Q: What surface of the target does this nanobody cover?

A: The target is a YbaB/EbfC family nucleoid-associated protein from Katanobacteria, possibly just one domain of it. The site is mostly helical, with a short loop, an adjoining bit of strand and the chain's tail. All structures and outcomes here are computed predictions, not measurements.

Q: Here is the target: MFEQMKQLNDLRKQGQKLKSEMERISVEVSEGDVRIKIRGDQEIEEITVDGEKRDDLKKALNKAIKESQKEVSKKLSGMLMDMKVPGL

And here is the starting nanobody, numbered sequentially along its chain: EVQLVESGGGLVQPGGSLRLSCTTSTSLLNILYLGWYRQAPGKQRELVASITRRGSADYADSMKGRFTISRDNARNTVFLEMNNLTTEDTAVYYCNALQFIIFRGIEDYWGQGTQVTVSS

A model of the two together, with the target as the first chain:
């Protein structure tokens, strides 16, 4: 019992740490007149096109990325269960 | 965000039985781990039972033989059947879910809880 609860709590702590580290990573890229700033969790922080902020593009792309992440995560969770990952 | 709603708690006499339900806002196939915890007044929250997506169940030693965790994927519902209840089982029972999201890690969700009271 203590061993199982400790393993679950360690899993939670590791997940929270990963989340925090991904959110802290930020990368800025430019391609032509397009500049994008994006976090490690793939949240787009800013998009500019020809020097003009495009919040409409940011909102639409962030929605698409989040939906994509959810669908991939669903598939990967199924693969992990089929591999009999300990504690899962 | 995954929402968890517990139900089925209430007042029961010692030796009685209750069935708790936890309905999730997403398919159970999207959830890595489901569990029931409980917290009596003045005590720490403790794990009661857990079940993996594959259906592998585990129980706290004091609950073995009395409690059964199960899942109904079609109804997005996890159950805790509690038999031969004693006053020591009086607590708020919480549903818990761990969901993996790629690039974001593990998300930890809790319900609001359902009260179970075992009294004569």
């Amino acid at each position: 019992m203590f061993e199982q609860m400790k393993q679950l709590n360690d899993l939670r702590k590791q997940g929270q740490k990963l989340k925090s580290e991904m959110e802290r990573i930020s990368v800025e890229v430019s391609e032509g007149d397009v500049r994008i700033k994006i976090r490690g969790d793939q949240e787009i922080e800013e998009i500019t096109v020809d020097g003009e902020k495009r919040d409409d593009l940011k909102k639409a792309l962030n929605k698409a990325i989040k939906e994509s992440q959810k669908e991939v995560s669903k598939k990967l969770s199924g693969m992990l269960m089929d591999m009999k990952v300990p504690g899962l | 965000e995954v929402q968890l709603v517990e139900s089925g708690g209430g007042l029961v006499q010692p030796g009685g039985s209750l069935r708790l339900s936890c309905t999730t806002s997403t398919s159970l196939l999207n959830i890595l781990y489901l569990g029931w915890y409980r917290q009596a007044p003045g005590k720490q929250r403790e794990l009661v039972a857990s079940i993996t997506r594959r259906g592998s169940a585990d129980y706290a030693d004091s609950m073995k033989g009395r409690f059964t965790i199960s899942r109904d994927n079609a109804r997005n519902t996890v159950f805790l059947e509690m038999n031969n209840l004693t006053t020591e089982d009086t607590a708020v029972y919480y549903c818990n879910a761990l969901q993996f999201i790629i690039f974001r890690g593990i998300e930890d969700y809790w319900g609001q809880g359902t009260q179970v009271t075992v009294s004569s």

In what direction, if any, would binding move with lysine in place of the binder's Leu29, arginine in place of Tyr33, methionine in place of Tyr59 and glycine in place of Ile101?

A: Downward, by prediction. Neither this design nor the start settles into a reliable pose, so the comparison is tentative and no contact explains it. The start remains the incumbent, the best design so far, on which each new one is built.

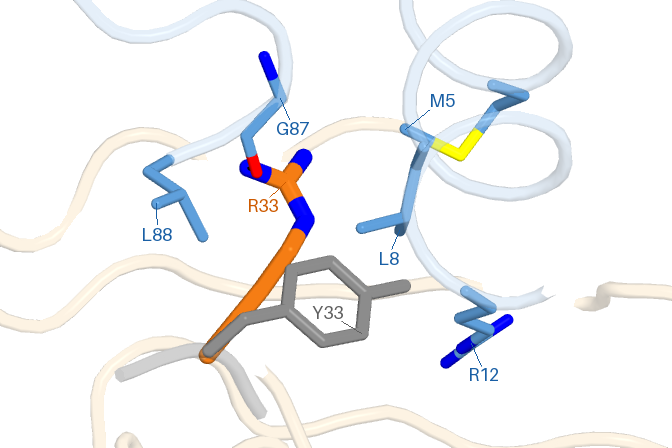
Arginine in place of binder Tyr33, with the old side chain gray, the new one orange, and target residues including Met5, Leu8 and Arg12 blue. Only one of the repeated predictions is pictured each time, with dashes for its possible hydrogen bonds; the text goes by what most predictions agree on, which may be fewer bonds.

Q: Assess whether asparagine in place of Ile106 damages binding.

A: It does; predicted binding suffers. This CDR3 position turns from hydrophobic to polar, but with both poses uncertain the cause is unknown.

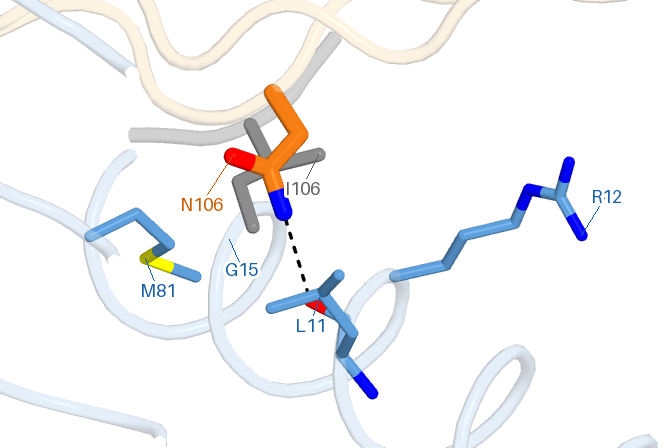
Asparagine in place of binder Ile106, with target Leu11, Arg12 and Gly15.

Q: What does isoleucine in place of Phe103 do?

A: It weakens predicted binding. CDR3 loses an aromatic ring, though there are no dependable contacts to compare.

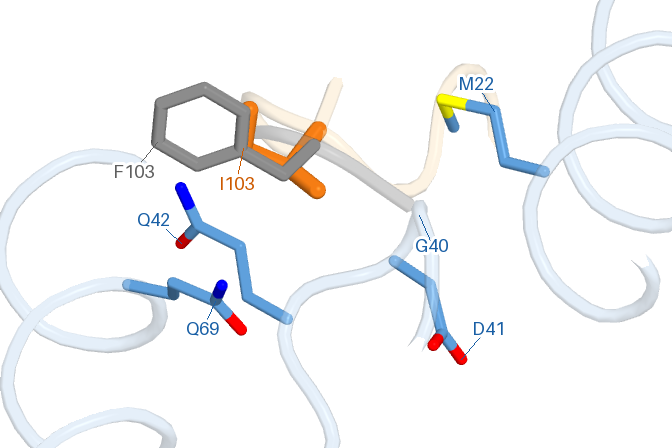
Isoleucine in place of binder Phe103, with target Met22, Asp41 and Gln42.

Q: Hypothetically, would tyrosine in place of Phe100 make the binder worse or better?

A: Worse, as modelled. The mutation only adds a hydroxyl to a CDR3 ring, and the unresolved pose offers no explanation.

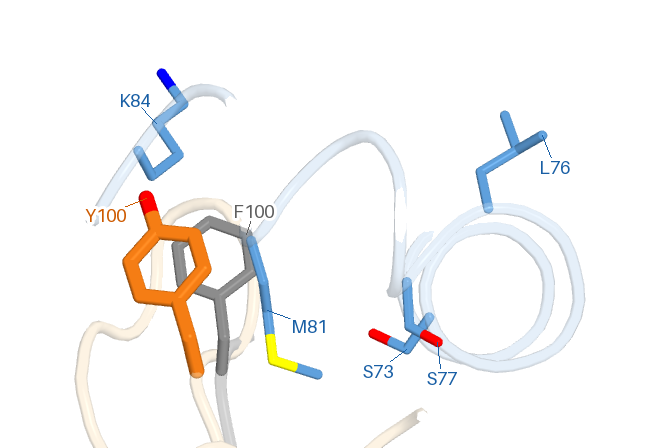
Tyrosine in place of binder Phe100, with target Ser73, Leu76 and Ser77.

Q: Which way, if any, would valine in place of Phe103 move binding?

A: Downward, in the prediction. Both smaller, branched replacements fall behind, which may mean the ring is useful, but the pose is still doubtful.

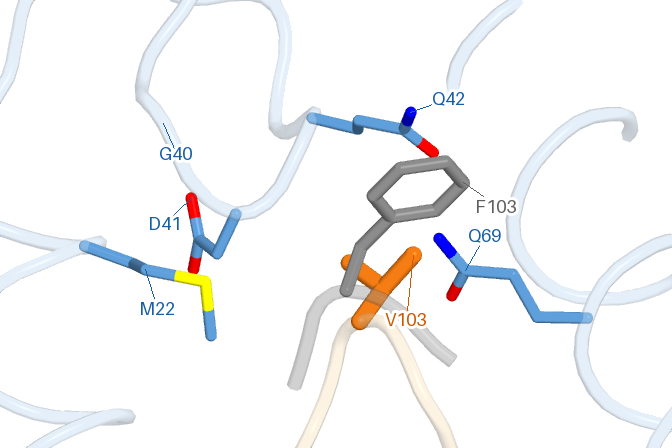
Valine in place of binder Phe103, with target Met22, Asp41 and Gln42.

Q: Does glutamate in place of Asn96 damage binding?

A: It does; computed binding drops. The base of CDR3 gains a negative charge, with no trustworthy pose to show its effect.

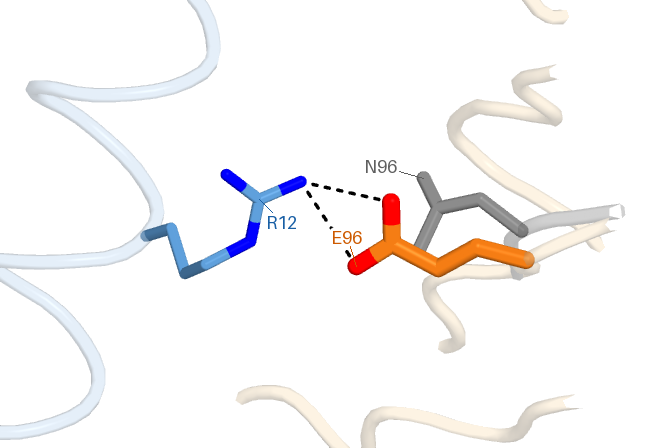
Glutamate in place of binder Asn96, with target Arg12.

Q: What happens with lysine in place of Tyr33, glutamate in place of Asn96, leucine in place of Gly105 and glutamine in place of Asp108?

A: Predicted binding weakens. These CDR1 and CDR3 mutations leave the placement uncertain, and their effects cannot be separated.

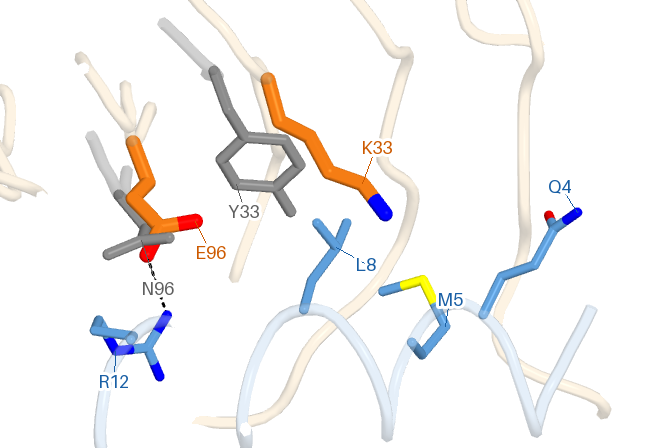
Lysine in place of binder Tyr33 and glutamate in place of Asn96, with target Met5, Leu8 and Arg12.

Q: Would aspartate in place of Gly105 be worse or better?

A: Worse, by prediction. Replacing glycine restricts the CDR3 backbone, but without a settled pose that reason is only a guess. The start is still the incumbent.

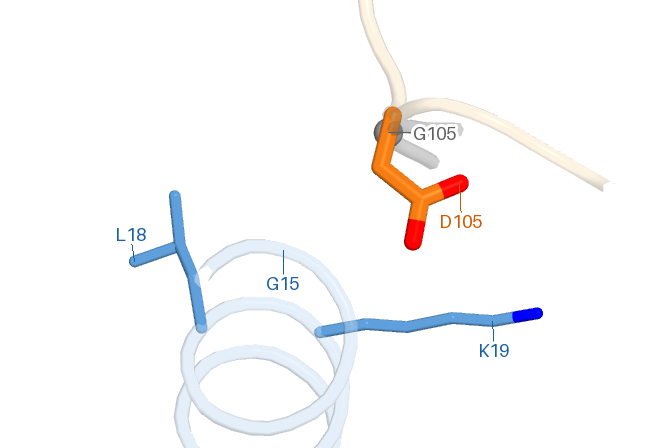
Aspartate in place of binder Gly105, with target Gly15, Leu18 and Lys19.

Q: In what direction, if any, would serine in place of Thr52 move binding?

A: Upward, as predicted, and this design becomes the incumbent. The nanobody now takes a defined pose, yet Ser52 makes no consistent contact with the target. Removing a methyl group may help CDR2 indirectly; the contacts don't say.

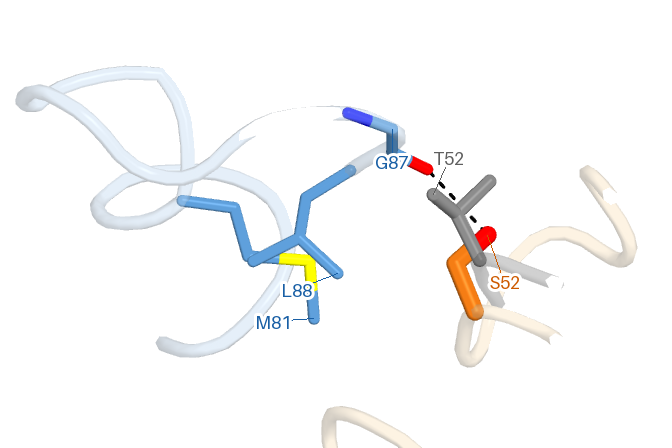
Serine in place of binder Thr52, with target Met81, Gly87 and Leu88.

Q: Assess whether phenylalanine in place of Ile106 damages binding.

A: It does; predicted binding suffers badly. Isoleucine rests against the target's Leu11 and Gly15, while with phenylalanine the pose becomes unreliable. Glycine lets a neighbor come close to the helix backbone, and isoleucine may suit that spot better than either a bulky ring or the earlier polar asparagine.

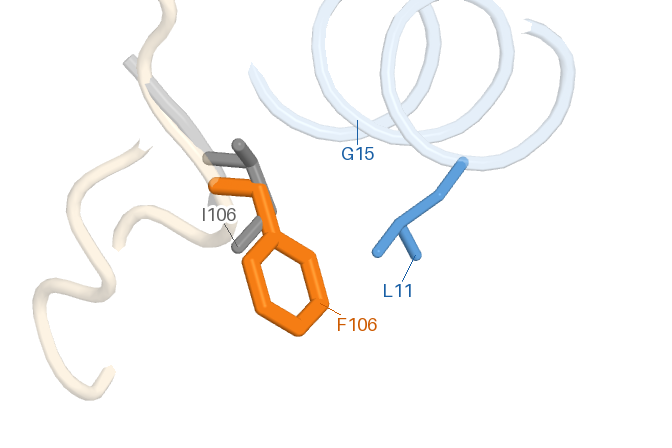
Phenylalanine in place of binder Ile106, with target Leu11 and Gly15.

Q: What do serine in place of Asp58, isoleucine in place of Phe100, serine in place of Phe103 and tyrosine in place of Arg104 do together?

A: They greatly weaken predicted binding, and no dependable pose survives. In the incumbent, Asp58 lies against the target's Gln4, Phe100 against Ser73, and Phe103 against Asp41 and Gln42. Arg104 forms salt bridges to the target's Asp41 and Glu43 and a hydrogen bond to Gln69, despite the nearby positive charges of Arg39 and Lys66. Tyrosine cannot form those salt bridges, a plausible cost, though any of the mutations could contribute.

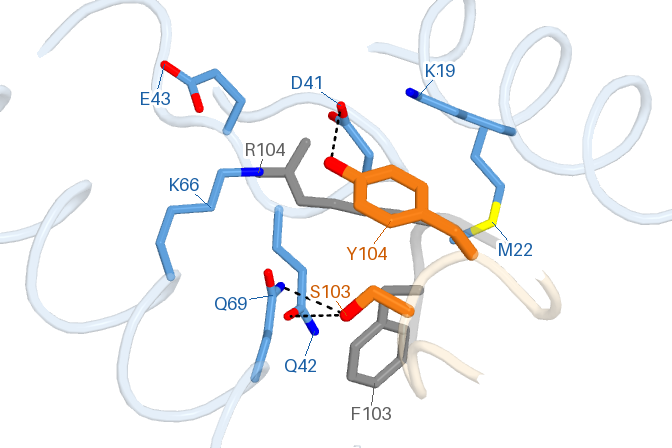
Tyrosine in place of binder Arg104 and serine in place of Phe103, with target Asp41, Gln42, Glu43 and Gln69.

Q: Would the binder be worse or better with methionine in place of Tyr33, serine in place of Arg53, leucine in place of Asp58 and glutamine in place of Glu107?

A: Better, as modelled, making this the incumbent. In CDR1, Met33 keeps tyrosine's contact with the target's Leu8 but not Leu11. In CDR2, Arg53 only grazed the target, and Ser53 makes no lasting contact. Leu58 retains the target's Gln4 and adds Met1, a natural hydrophobic partner. Gln107 still touches the target's Lys19, without glutamate's salt bridge.

Elsewhere, the binder's Ile101 and Arg104 settle against the target's Gln69, and Ile106 gains a backbone-to-backbone hydrogen bond with Gly15. The nanobody may sit better overall, but no single mutation can be credited.

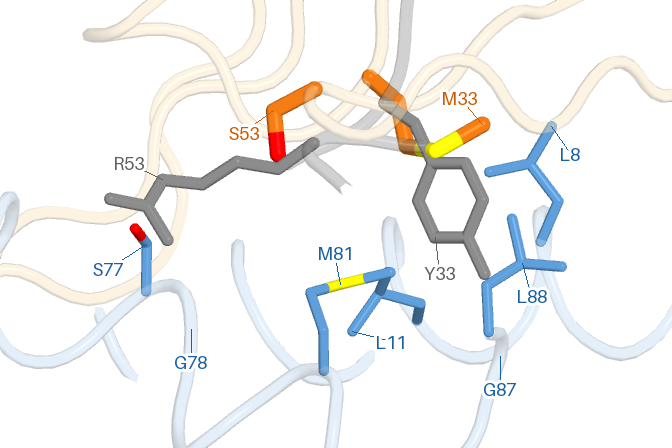
Methionine in place of binder Tyr33 and serine in place of Arg53, with target Leu8, Leu11, Ser77 and Met81.

Q: Which way, if any, would aspartate in place of Asn30 move binding?

A: Upward, by prediction, and the mutation is carried forward. In CDR1, asparagine only brushes the target's Lys74, whereas aspartate forms a salt bridge with it. Adding a complementary charge with almost no change in shape probably explains the gain. The binder's Leu58 also picks up the target's Leu88.

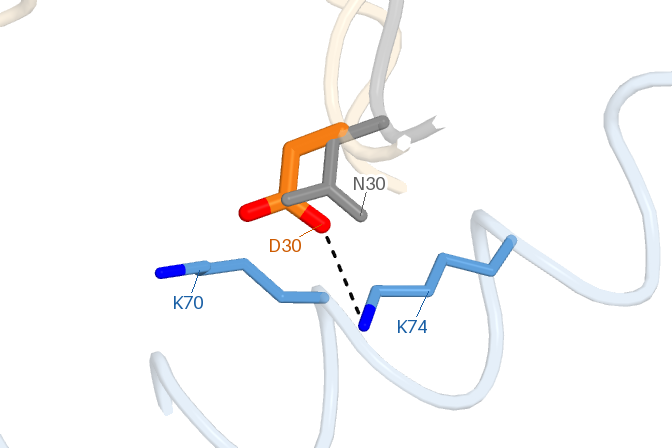
Aspartate in place of binder Asn30, with target Lys70 and Lys74.

Q: Is binding damaged by phenylalanine in place of Ile31, tyrosine in place of Met33, aspartate in place of Leu58 and leucine in place of Ile102?

A: It is; predicted binding falls sharply. Position 31 makes no regular contact either way. Tyr33 gains the target's Leu11 but loses Leu88, and Asp58 trades Met5 and Leu88 for Met1. Leu102 exchanges the target's Gln69 and Val72 for Leu76. The binder's Arg54 and Ser56 also let go of Leu88. Releasing the target's tail may be the main cost, though the mutations share the result.

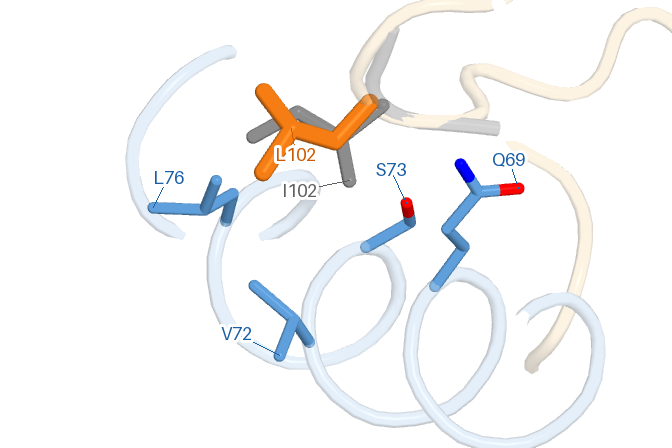
Leucine in place of binder Ile102, with target Gln69, Val72, Ser73 and Leu76.

Q: What is the effect of methionine in place of Leu29, aspartate in place of Leu32, phenylalanine in place of Leu98 and phenylalanine in place of Ile101?

A: Predicted binding is much weaker. Met29 loses a faint contact with the target's Lys74. Leu32 nestled against the target's Ser77 and Met81, whereas aspartate only hydrogen-bonds to Ser77. Phe98 keeps the target's Arg12 and adds Leu11, but Phe101 merely skims Gln69 and Lys70, where isoleucine sat closely. The binder's Phe100 also slips off Ser73. Poorer packing along that helix is a likely cause, with no one mutation isolated.

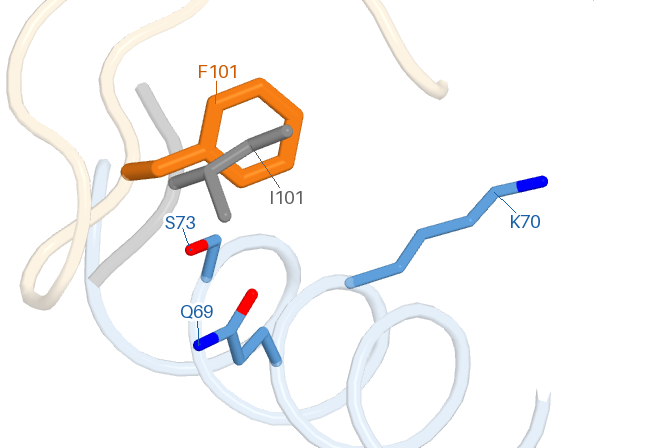
Phenylalanine in place of binder Ile101, with target Gln69, Lys70 and Ser73.

Q: Hypothetically, would glutamine in place of Leu58 be worse or better?

A: Far worse, as computed. Leucine touches the target's Gln4, Met5 and Leu88; glutamine keeps only Gln4. The binder's Leu32 also loses Ser77, and Met33 loses Leu8 and Met81. Leucine seems to support a hydrophobic cluster that a polar side chain cannot, consistent with the designs carrying aspartate here.

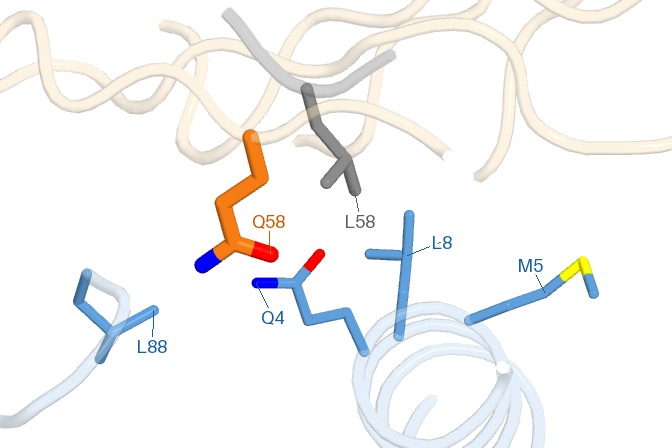
Glutamine in place of binder Leu58, with target Gln4, Met5, Leu8 and Leu88.

Q: In what direction, if any, would glycine in place of Asp108 move binding?

A: Steeply downward, by prediction. Aspartate forms a salt bridge with the target's Arg12 and a hydrogen bond with Gln16. Glycine can supply neither, and the pose becomes uncertain. The mutation probably removes an anchor and may also loosen CDR3.

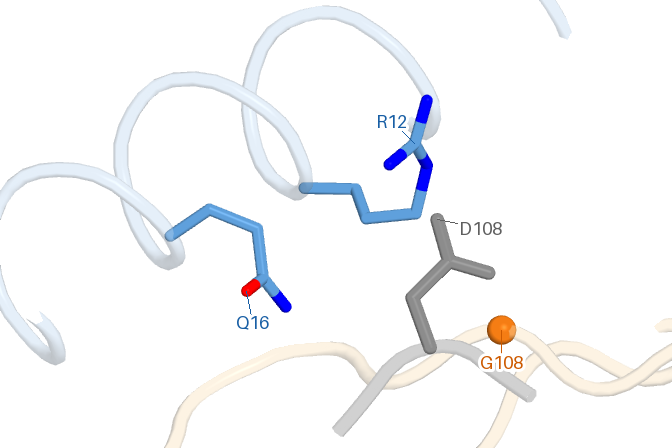
Glycine in place of binder Asp108, with target Arg12 and Gln16.

Q: Assess whether leucine in place of Ile102, alone, damages binding.

A: It doesn't; predicted binding is about the same, and the incumbent stays. Leucine keeps the target's Val72 and the backbone hydrogen bond to Ser73, while swapping Gln69 for Leu76. Either hydrophobic shape appears to fit, so the earlier drop involving this mutation probably needed its companions.

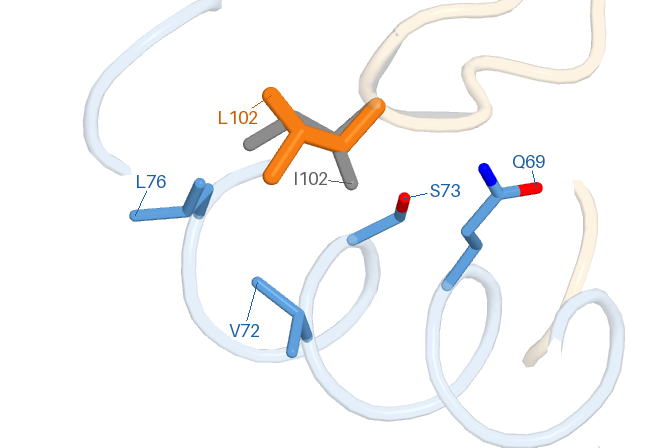
Leucine in place of binder Ile102, with target Gln69, Val72, Ser73 and Leu76.

Q: Which design comes out best overall?

A: The one carrying Asp30, Met33, Ser52, Ser53, Leu58 and Gln107. It is predicted to bind far better than the start, with moderate confidence in its interface.

Its sequence is: EVQLVESGGGLVQPGGSLRLSCTTSTSLLDILMLGWYRQAPGKQRELVASISSRGSALYADSMKGRFTISRDNARNTVFLEMNNLTTEDTAVYYCNALQFIIFRGIQDYWGQGTQVTVSS

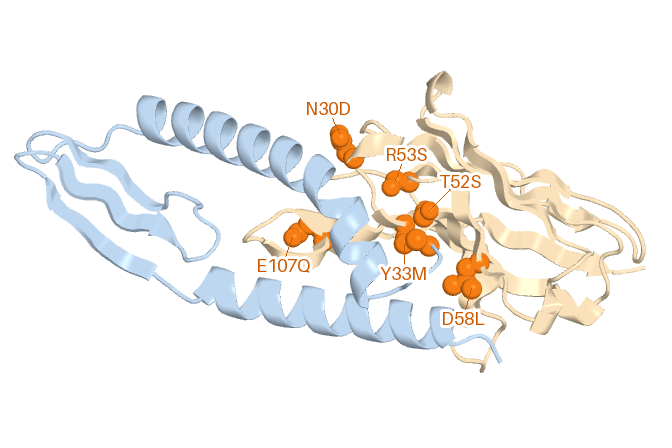
The final complex, with the target pale blue, the binder pale orange and the side chains that differ from the start as orange spheres.

Q: What does this target want from a binder?

A: The predictions favor hydrophobic cover for the target's Met5, Leu8, Met81 and Leu88, supplied by the binder's Leu32, Met33 and Leu58, with the clearest evidence for Leu58. They also favor matched charges: binder Asp30 facing target Lys74, and Asp108 facing Arg12. Binder Arg104 pairs with target Asp41 and Glu43, and Arg54 with Asp82, although neither arginine is tested alone.

In CDR3, the predictions favor Ile106 against the target's Gly15, and accept isoleucine or leucine at 102 beside Val72. More tentatively, they prefer phenylalanine at 100 and 103, isoleucine at 101 and serine at 52. They argue against a polar side chain at 58, a bulky ring or polar amide at 106, and stripping the acidic side chain from 108.